# Redesigning a minibinder for ATP synthase subunit epsilon

The target was the F0F1 ATP synthase subunit epsilon from Metamycoplasma.

Target sequence: MAKLFNITINTPDGLYLDEDIQIATFKTSQGYKGIMANATEFTAAIIPSKLILKYGDNTEKIYYVGTGIIHFKDNYMSIIINEISLTPLQKIKFEENEEAKKYSIIEQFSIKRNLIK

Starting binder: SLEERRERLRAVFQKFVVMFLQGGEDAREKIEEFAESELKEFGEEDPEFKRMLKRMFKLFLEVIERQQQ

All structures here were predicted, and every binding outcome was computed from their interfaces rather than measured.

## Step 1: L59Y and Q67S

We began in the binder's third helix, where Leu59 rested against target Asn10 and Ile80, and Gln67 hydrogen-bonded to target Thr43 beside His71. Together, L59Y and Q67S were disfavored by the calculation and dropped. Tyr59 hydrogen-bonded to Asn10, but binder Arg55 lost its own bond there, suggesting crowding. Ser67 was apparently too short to hold Thr43.

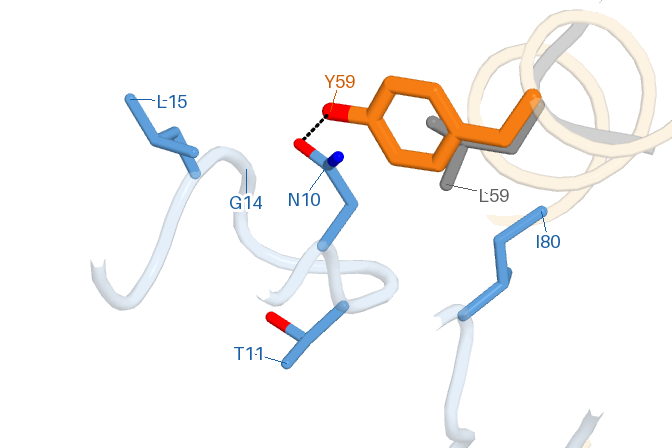
L59Y near target Asn10 and Ile80, with the old side chain gray, the new one orange and target residues blue. Dashes in these pictures mark polar contacts in a single prediction; the text follows the consensus of the predictions, so the two can differ.

## Step 2: R6Y, L21M and Q22E

In the first helix, Arg6 had no steady partner, Leu21 lay against target Ala45 and Tyr103, and Gln22 grazed target Ile106. The changes were predicted to be neutral and were not kept. Tyr6 hydrogen-bonded to target Glu83, while Glu22 remained peripheral. Met21 settled against target Ala44, Ala45 and Ile69, plausibly substituting one hydrophobic contact for another.

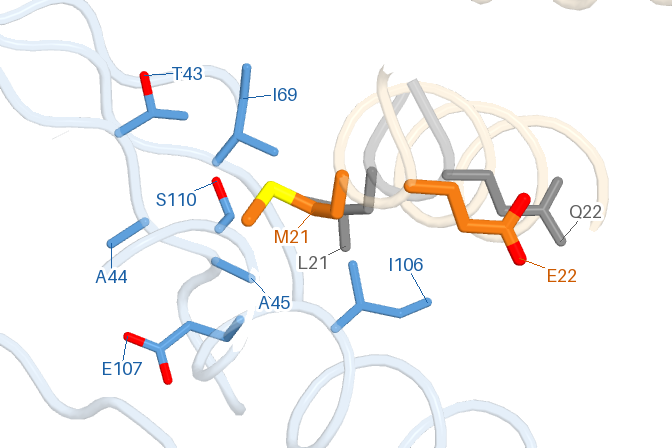
L21M and Q22E near target Ala45, Ile69 and Ile106.

## Step 3: V17S, L59H and Q69Y

Binder Val17 covered target Gly68 and Ile69, Leu59 met Asn10 and Ile80, and the terminal Gln69 made a backbone hydrogen bond to target Lys73. Predicted affinity fell sharply, so the starting design stood. Ser17 hardly reached Ile69, and Tyr69 preserved the backbone bond. His59 bonded to Asn10 while binder Arg55 let go of it, as with tyrosine. A ring may fit poorly here, although no change was isolated.

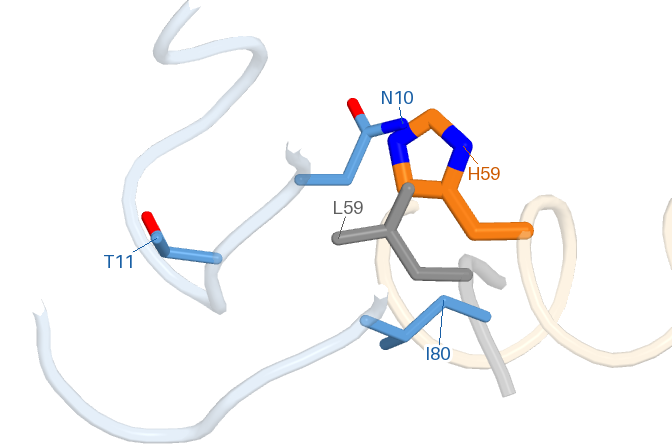
L59H near target Asn10, Thr11 and Ile80.

## Step 4: E41A and M52K

Binder Glu41, in the second helix, made no lasting target contact, while Met52, in the third, leaned on target Pro12. The pair was predicted to be beneficial, giving a new best design so far. Lys52 formed a salt bridge with target Asp13, and Ala41 stayed off the interface. Matching that acidic loop residue is an attractive explanation, but the alanine may also have contributed.

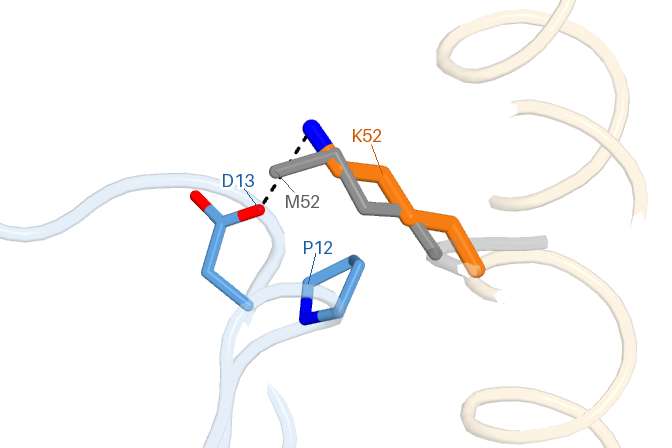
M52K beside target Pro12 and Asp13.

## Step 5: F13A and K52Q

Binder Phe13 spread across target Gly68, Ile80, Ile81 and Asn82, and Lys52 paired with Asp13. Replacing both left predicted affinity about the same, and neither change was retained. Ala13 touched only target Thr67 and Asn82; Gln52 hydrogen-bonded to Asp13 and met Pro12. Fresh contacts, including a salt bridge from binder Arg6 to target Glu83, may have offset the missing ring and charge.

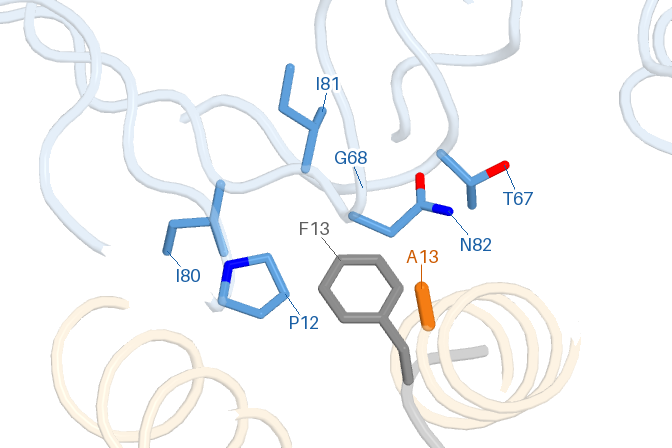
F13A near target Thr67, Gly68, Ile80 and Asn82.

## Step 6: E3L and Q14R

In the first helix, Glu3 had no regular partner, and Gln14 hydrogen-bonded to target Glu99 beside Tyr103. The calculation was indifferent, so we kept the step 4 design. Leu3 made no steady contact. Arg14 formed salt bridges with target Glu95 and Glu99, but binder Arg10 lost Glu99, so the arginines may simply have traded roles.

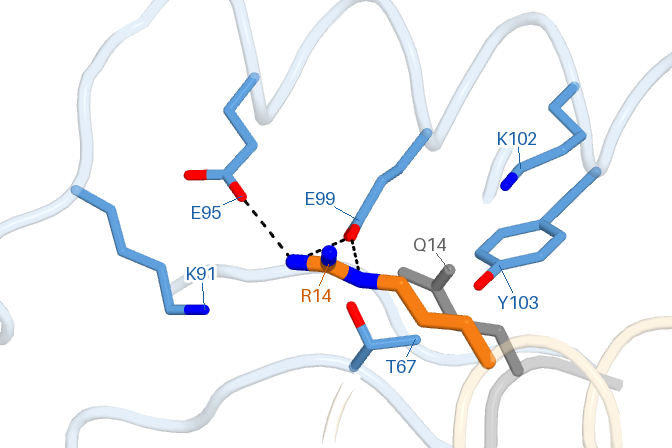
Q14R near target Glu95, Glu99 and Tyr103.

## Step 7: F42Y, R55T and L59A

Binder Phe42 had no steady target contact. Arg55 hydrogen-bonded to target Asn10 and the backbone of Thr11 and Gly14, while Leu59 met Asn10 and Ile80. Predicted affinity rose, and this became the best design so far.

Thr55 gave up those hydrogen bonds and rested on target Pro12, Ala59 kept leucine's partners, and Tyr42 remained uninvolved. Binder Lys52 also gained Pro12, and Phe13 gained target Thr67. Smaller side chains perhaps let the third helix seat more comfortably, though the credit belongs to the set.

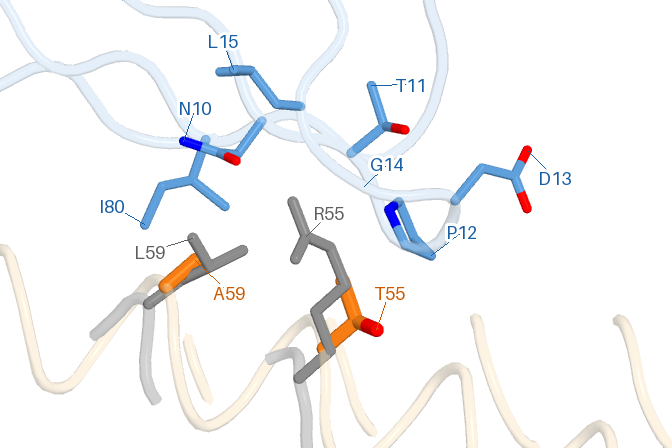
R55T and L59A facing target Asn10, Pro12 and Ile80.

## Step 8: F13L and L21E

Binder Phe13 now lay across target Thr67, Gly68 and Ile80 through Asn82. Leu21 touched target Ala45, Ile69 and Tyr103, with a backbone bond to Ser110. These changes were predicted to be strongly deleterious and were discarded. Leu13 retained all the ring's partners, whereas Glu21 retained only Ala45. Placing a charge against a hydrophobic patch was the likelier cost.

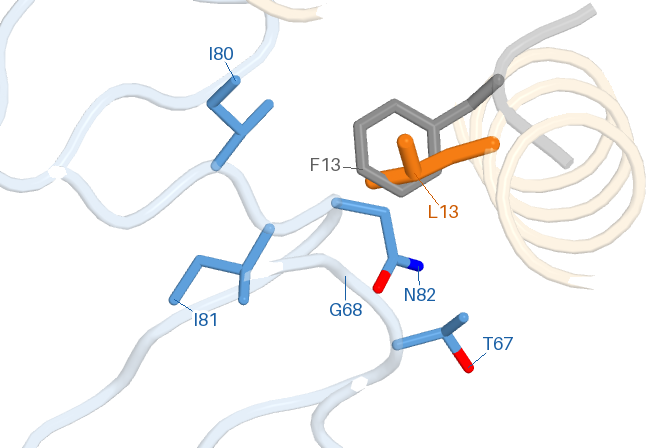
F13L against target Thr67, Gly68, Ile80, Ile81 and Asn82.

## Step 9: V17T and S37R

Binder Val17 contacted target Gly68, Ile69 and Tyr103; Ser37, in the second helix, had no stable partner. The pair was expected neither to help nor to hurt, and was set aside. Thr17 held only Ile69, and Arg37 found no partner. Threonine's valine-like shape probably sufficed.

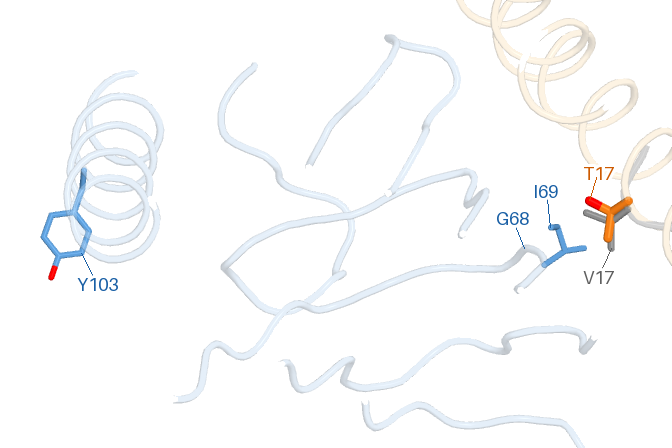
V17T near target Gly68, Ile69 and Tyr103.

## Step 10: V17N, A59G and Q67M

Binder Val17 again started against Gly68, Ile69 and Tyr103, with Ala59 on target Asn10 and Ile80, and Gln67 at target Thr43 and His71. The calculation strongly disfavored the combination, which went no further. Asn17 hydrogen-bonded to Tyr103, Gly59 only brushed Ile80, and Met67 lost the Thr43 bond. Glycine may have loosened the helix, and asparagine may have been costly to bury.

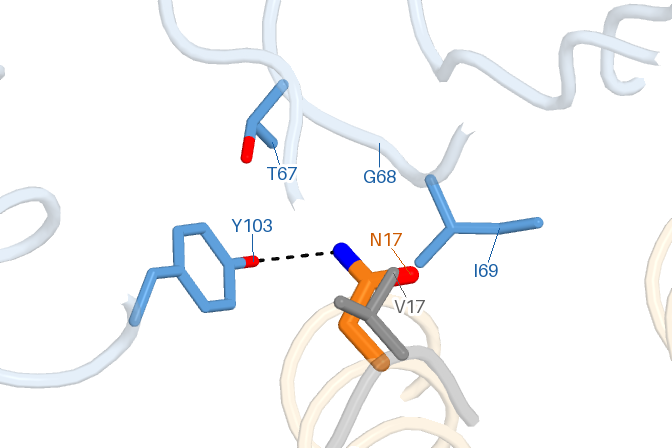
V17N near target Gly68, Ile69 and Tyr103.

## Step 11: S37R and Q67M

Next we revisited the binder's uninvolved Ser37 and its Gln67, which bonded to target Thr43 and touched His71. Predicted affinity was essentially unchanged, leaving the step 7 design in place. Met67 kept His71, and Arg37 again engaged nothing. The Thr43 bond thus seemed dispensable, pointing to V17N, A59G or both for the previous loss.

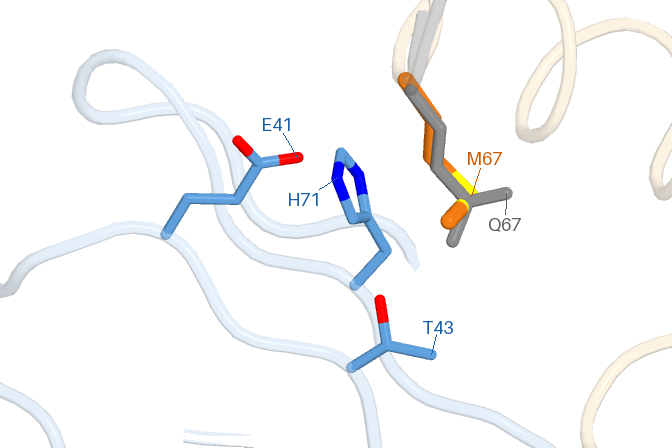
Q67M near target Glu41, Thr43 and His71.

## Step 12: R10Q, L21K and K52Y

Binder Arg10 formed a salt bridge with target Glu95, Leu21 occupied the Ala45, Ile69 and Tyr103 patch, and Lys52 engaged target Pro12 and Asp13. These changes were expected to hurt severely and were rejected. The binder could not be placed reliably, so its new contacts were unknown. A charge at position 21 was again suspect, but both salt-bridging residues had also gone.

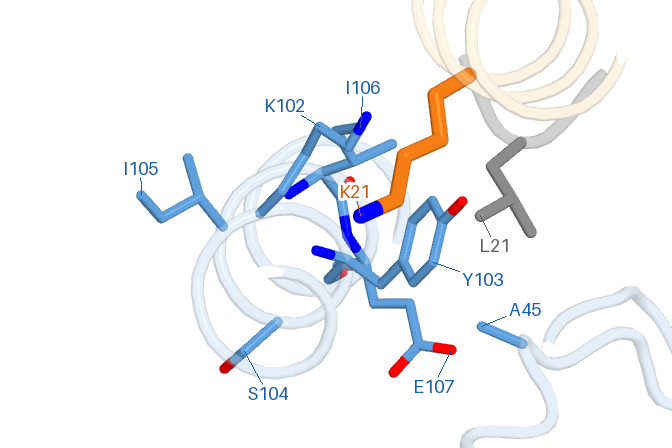
L21K, laid onto the earlier design's pose, near target Ala45, Tyr103 and Ile106.

## Step 13: V17T and E38A

Binder Val17, against target Gly68, Ile69 and Tyr103, changed alongside Glu38, a second-helix residue without steady target contacts. The prediction was neutral, and neither change was adopted. Thr17 again kept only Ile69, while Ala38 stayed clear, reinforcing the idea that threonine was tolerated.

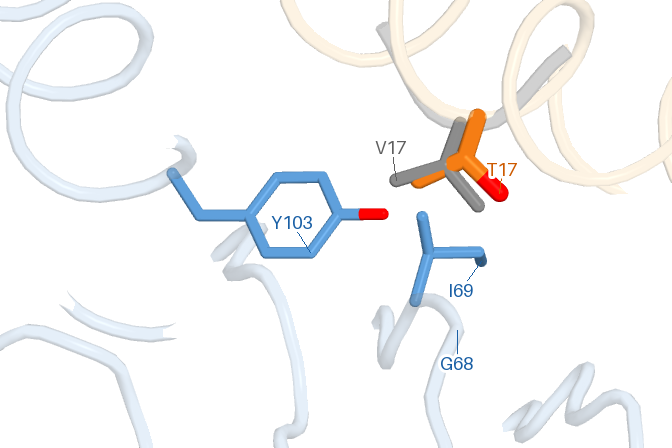
V17T beside target Gly68, Ile69 and Tyr103.

## Step 14: V17A and A59S

This step shortened Val17 at that same patch and added a hydroxyl to Ala59, which faced target Asn10 and Ile80. The calculation showed no real preference, so the best design so far remained. Ala17 scarcely touched Ile69, and Ser59 kept Ile80. Valine's packing appeared nonessential, and serine was presumably small enough to fit.

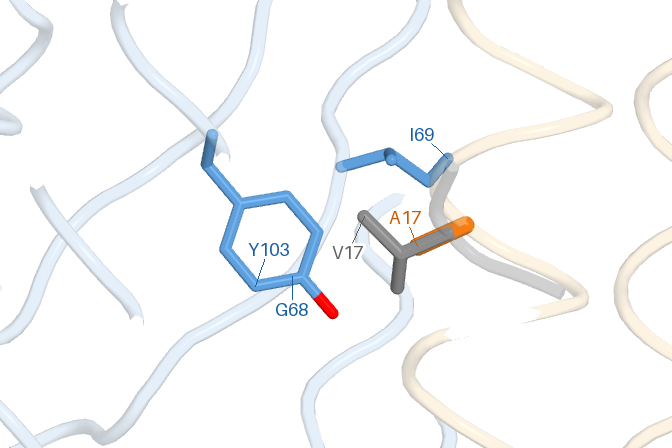
V17A near target Gly68, Ile69 and Tyr103.

## Step 15: F13L and V17S

Binder Phe13 and Val17 sat a helical turn apart, sharing target Gly68 and reaching toward Ile80 and Ile69, respectively. Predicted affinity held about level, and the pair was not carried forward. Leu13 kept most contacts, while Ser17 only skimmed its neighbors. Tolerance of both strengthened the case against L21E in step 8 and, less directly, L59H in step 3.

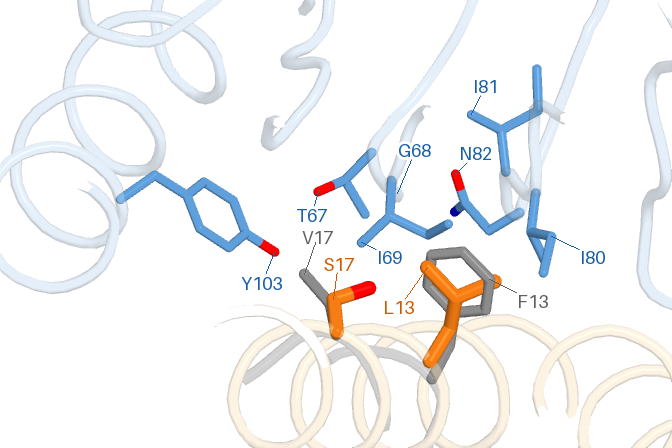
F13L and V17S near target Gly68, Ile69, Ile80 and Tyr103.

## Step 16: F13Y, R51E and R66A

Binder Phe13 covered target Thr67, Gly68 and Ile80 through Asn82. In the third helix, Arg51 lacked a steady partner, while Arg66 lay on target Tyr76 and bonded through backbone to Lys73. Predicted affinity dropped steeply, and the changes were abandoned.

Tyr13 added hydrogen bonds to the backbone of Thr67, Ile80 and Ile81, Ala66 lost Tyr76, and Glu51 remained unpaired. Burying the hydroxyl, uncovering Tyr76 or bringing negative charge toward target Asp13 could each have contributed; the contacts could not decide.

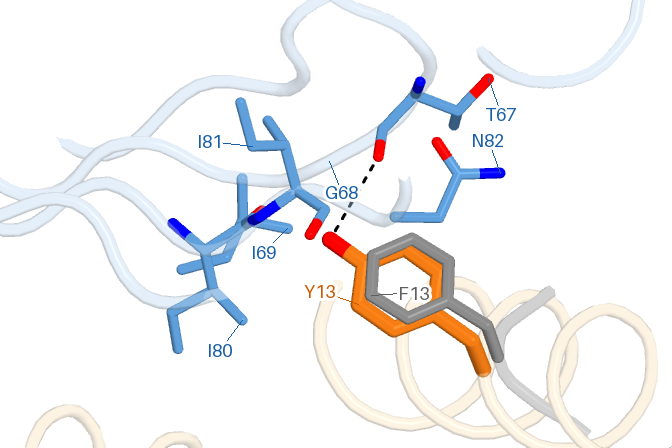
F13Y near target Thr67, Gly68, Ile80 and Ile81.

## What this target wants from a binder

The best design overall came from step 7. It carried E41A, F42Y, M52K, R55T and L59A, and had a confidently modelled interface with higher predicted affinity than the start.

Final binder: SLEERRERLRAVFQKFVVMFLQGGEDAREKIEEFAESELKAYGEEDPEFKRKLKTMFKAFLEVIERQQQ

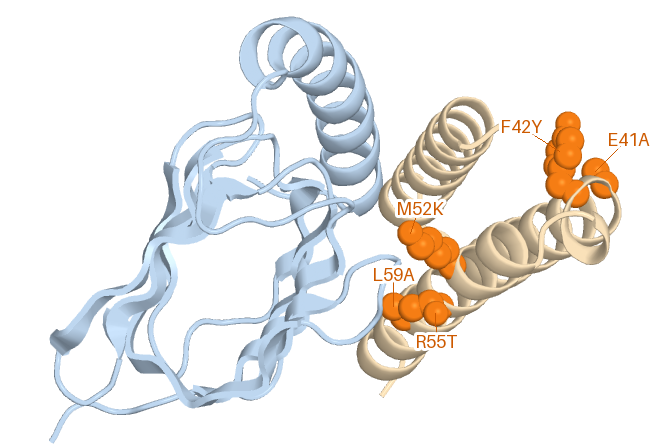
The final complex, with the target pale blue, the binder pale orange and side chains that differ from the start as orange spheres.

The predictions favored a hydrophobic face over target Ile69 and Ile80, supplied by binder Phe13, Val17, Phe20, Leu21, Phe60 and Val63, with Met56 on target Pro12. Of these, positions 20, 56, 60 and 63 were never varied. Position 21 accepted leucine or methionine, position 13 also tolerated leucine or alanine, and position 17 tolerated threonine, alanine or serine.

Along the target's Asn10 to Asp13 stretch, the calculation favored compact binder residues: threonine at 55 together with alanine or serine at 59. Lysine or glutamine at 52 offered a partner for Asp13. Farther along the binder, Arg66 covered target Tyr76, and glutamine or methionine at 67 reached target His71.

The predictions argued against charge at binder position 21 and rings at 59. They also counseled caution with glycine at 59, asparagine or tyrosine replacing Val17 or Phe13, respectively, and shortening residues 66 or 67, although all these were tested alongside other changes. Overall, they favored a comfortable fit over extra hydrogen bonds.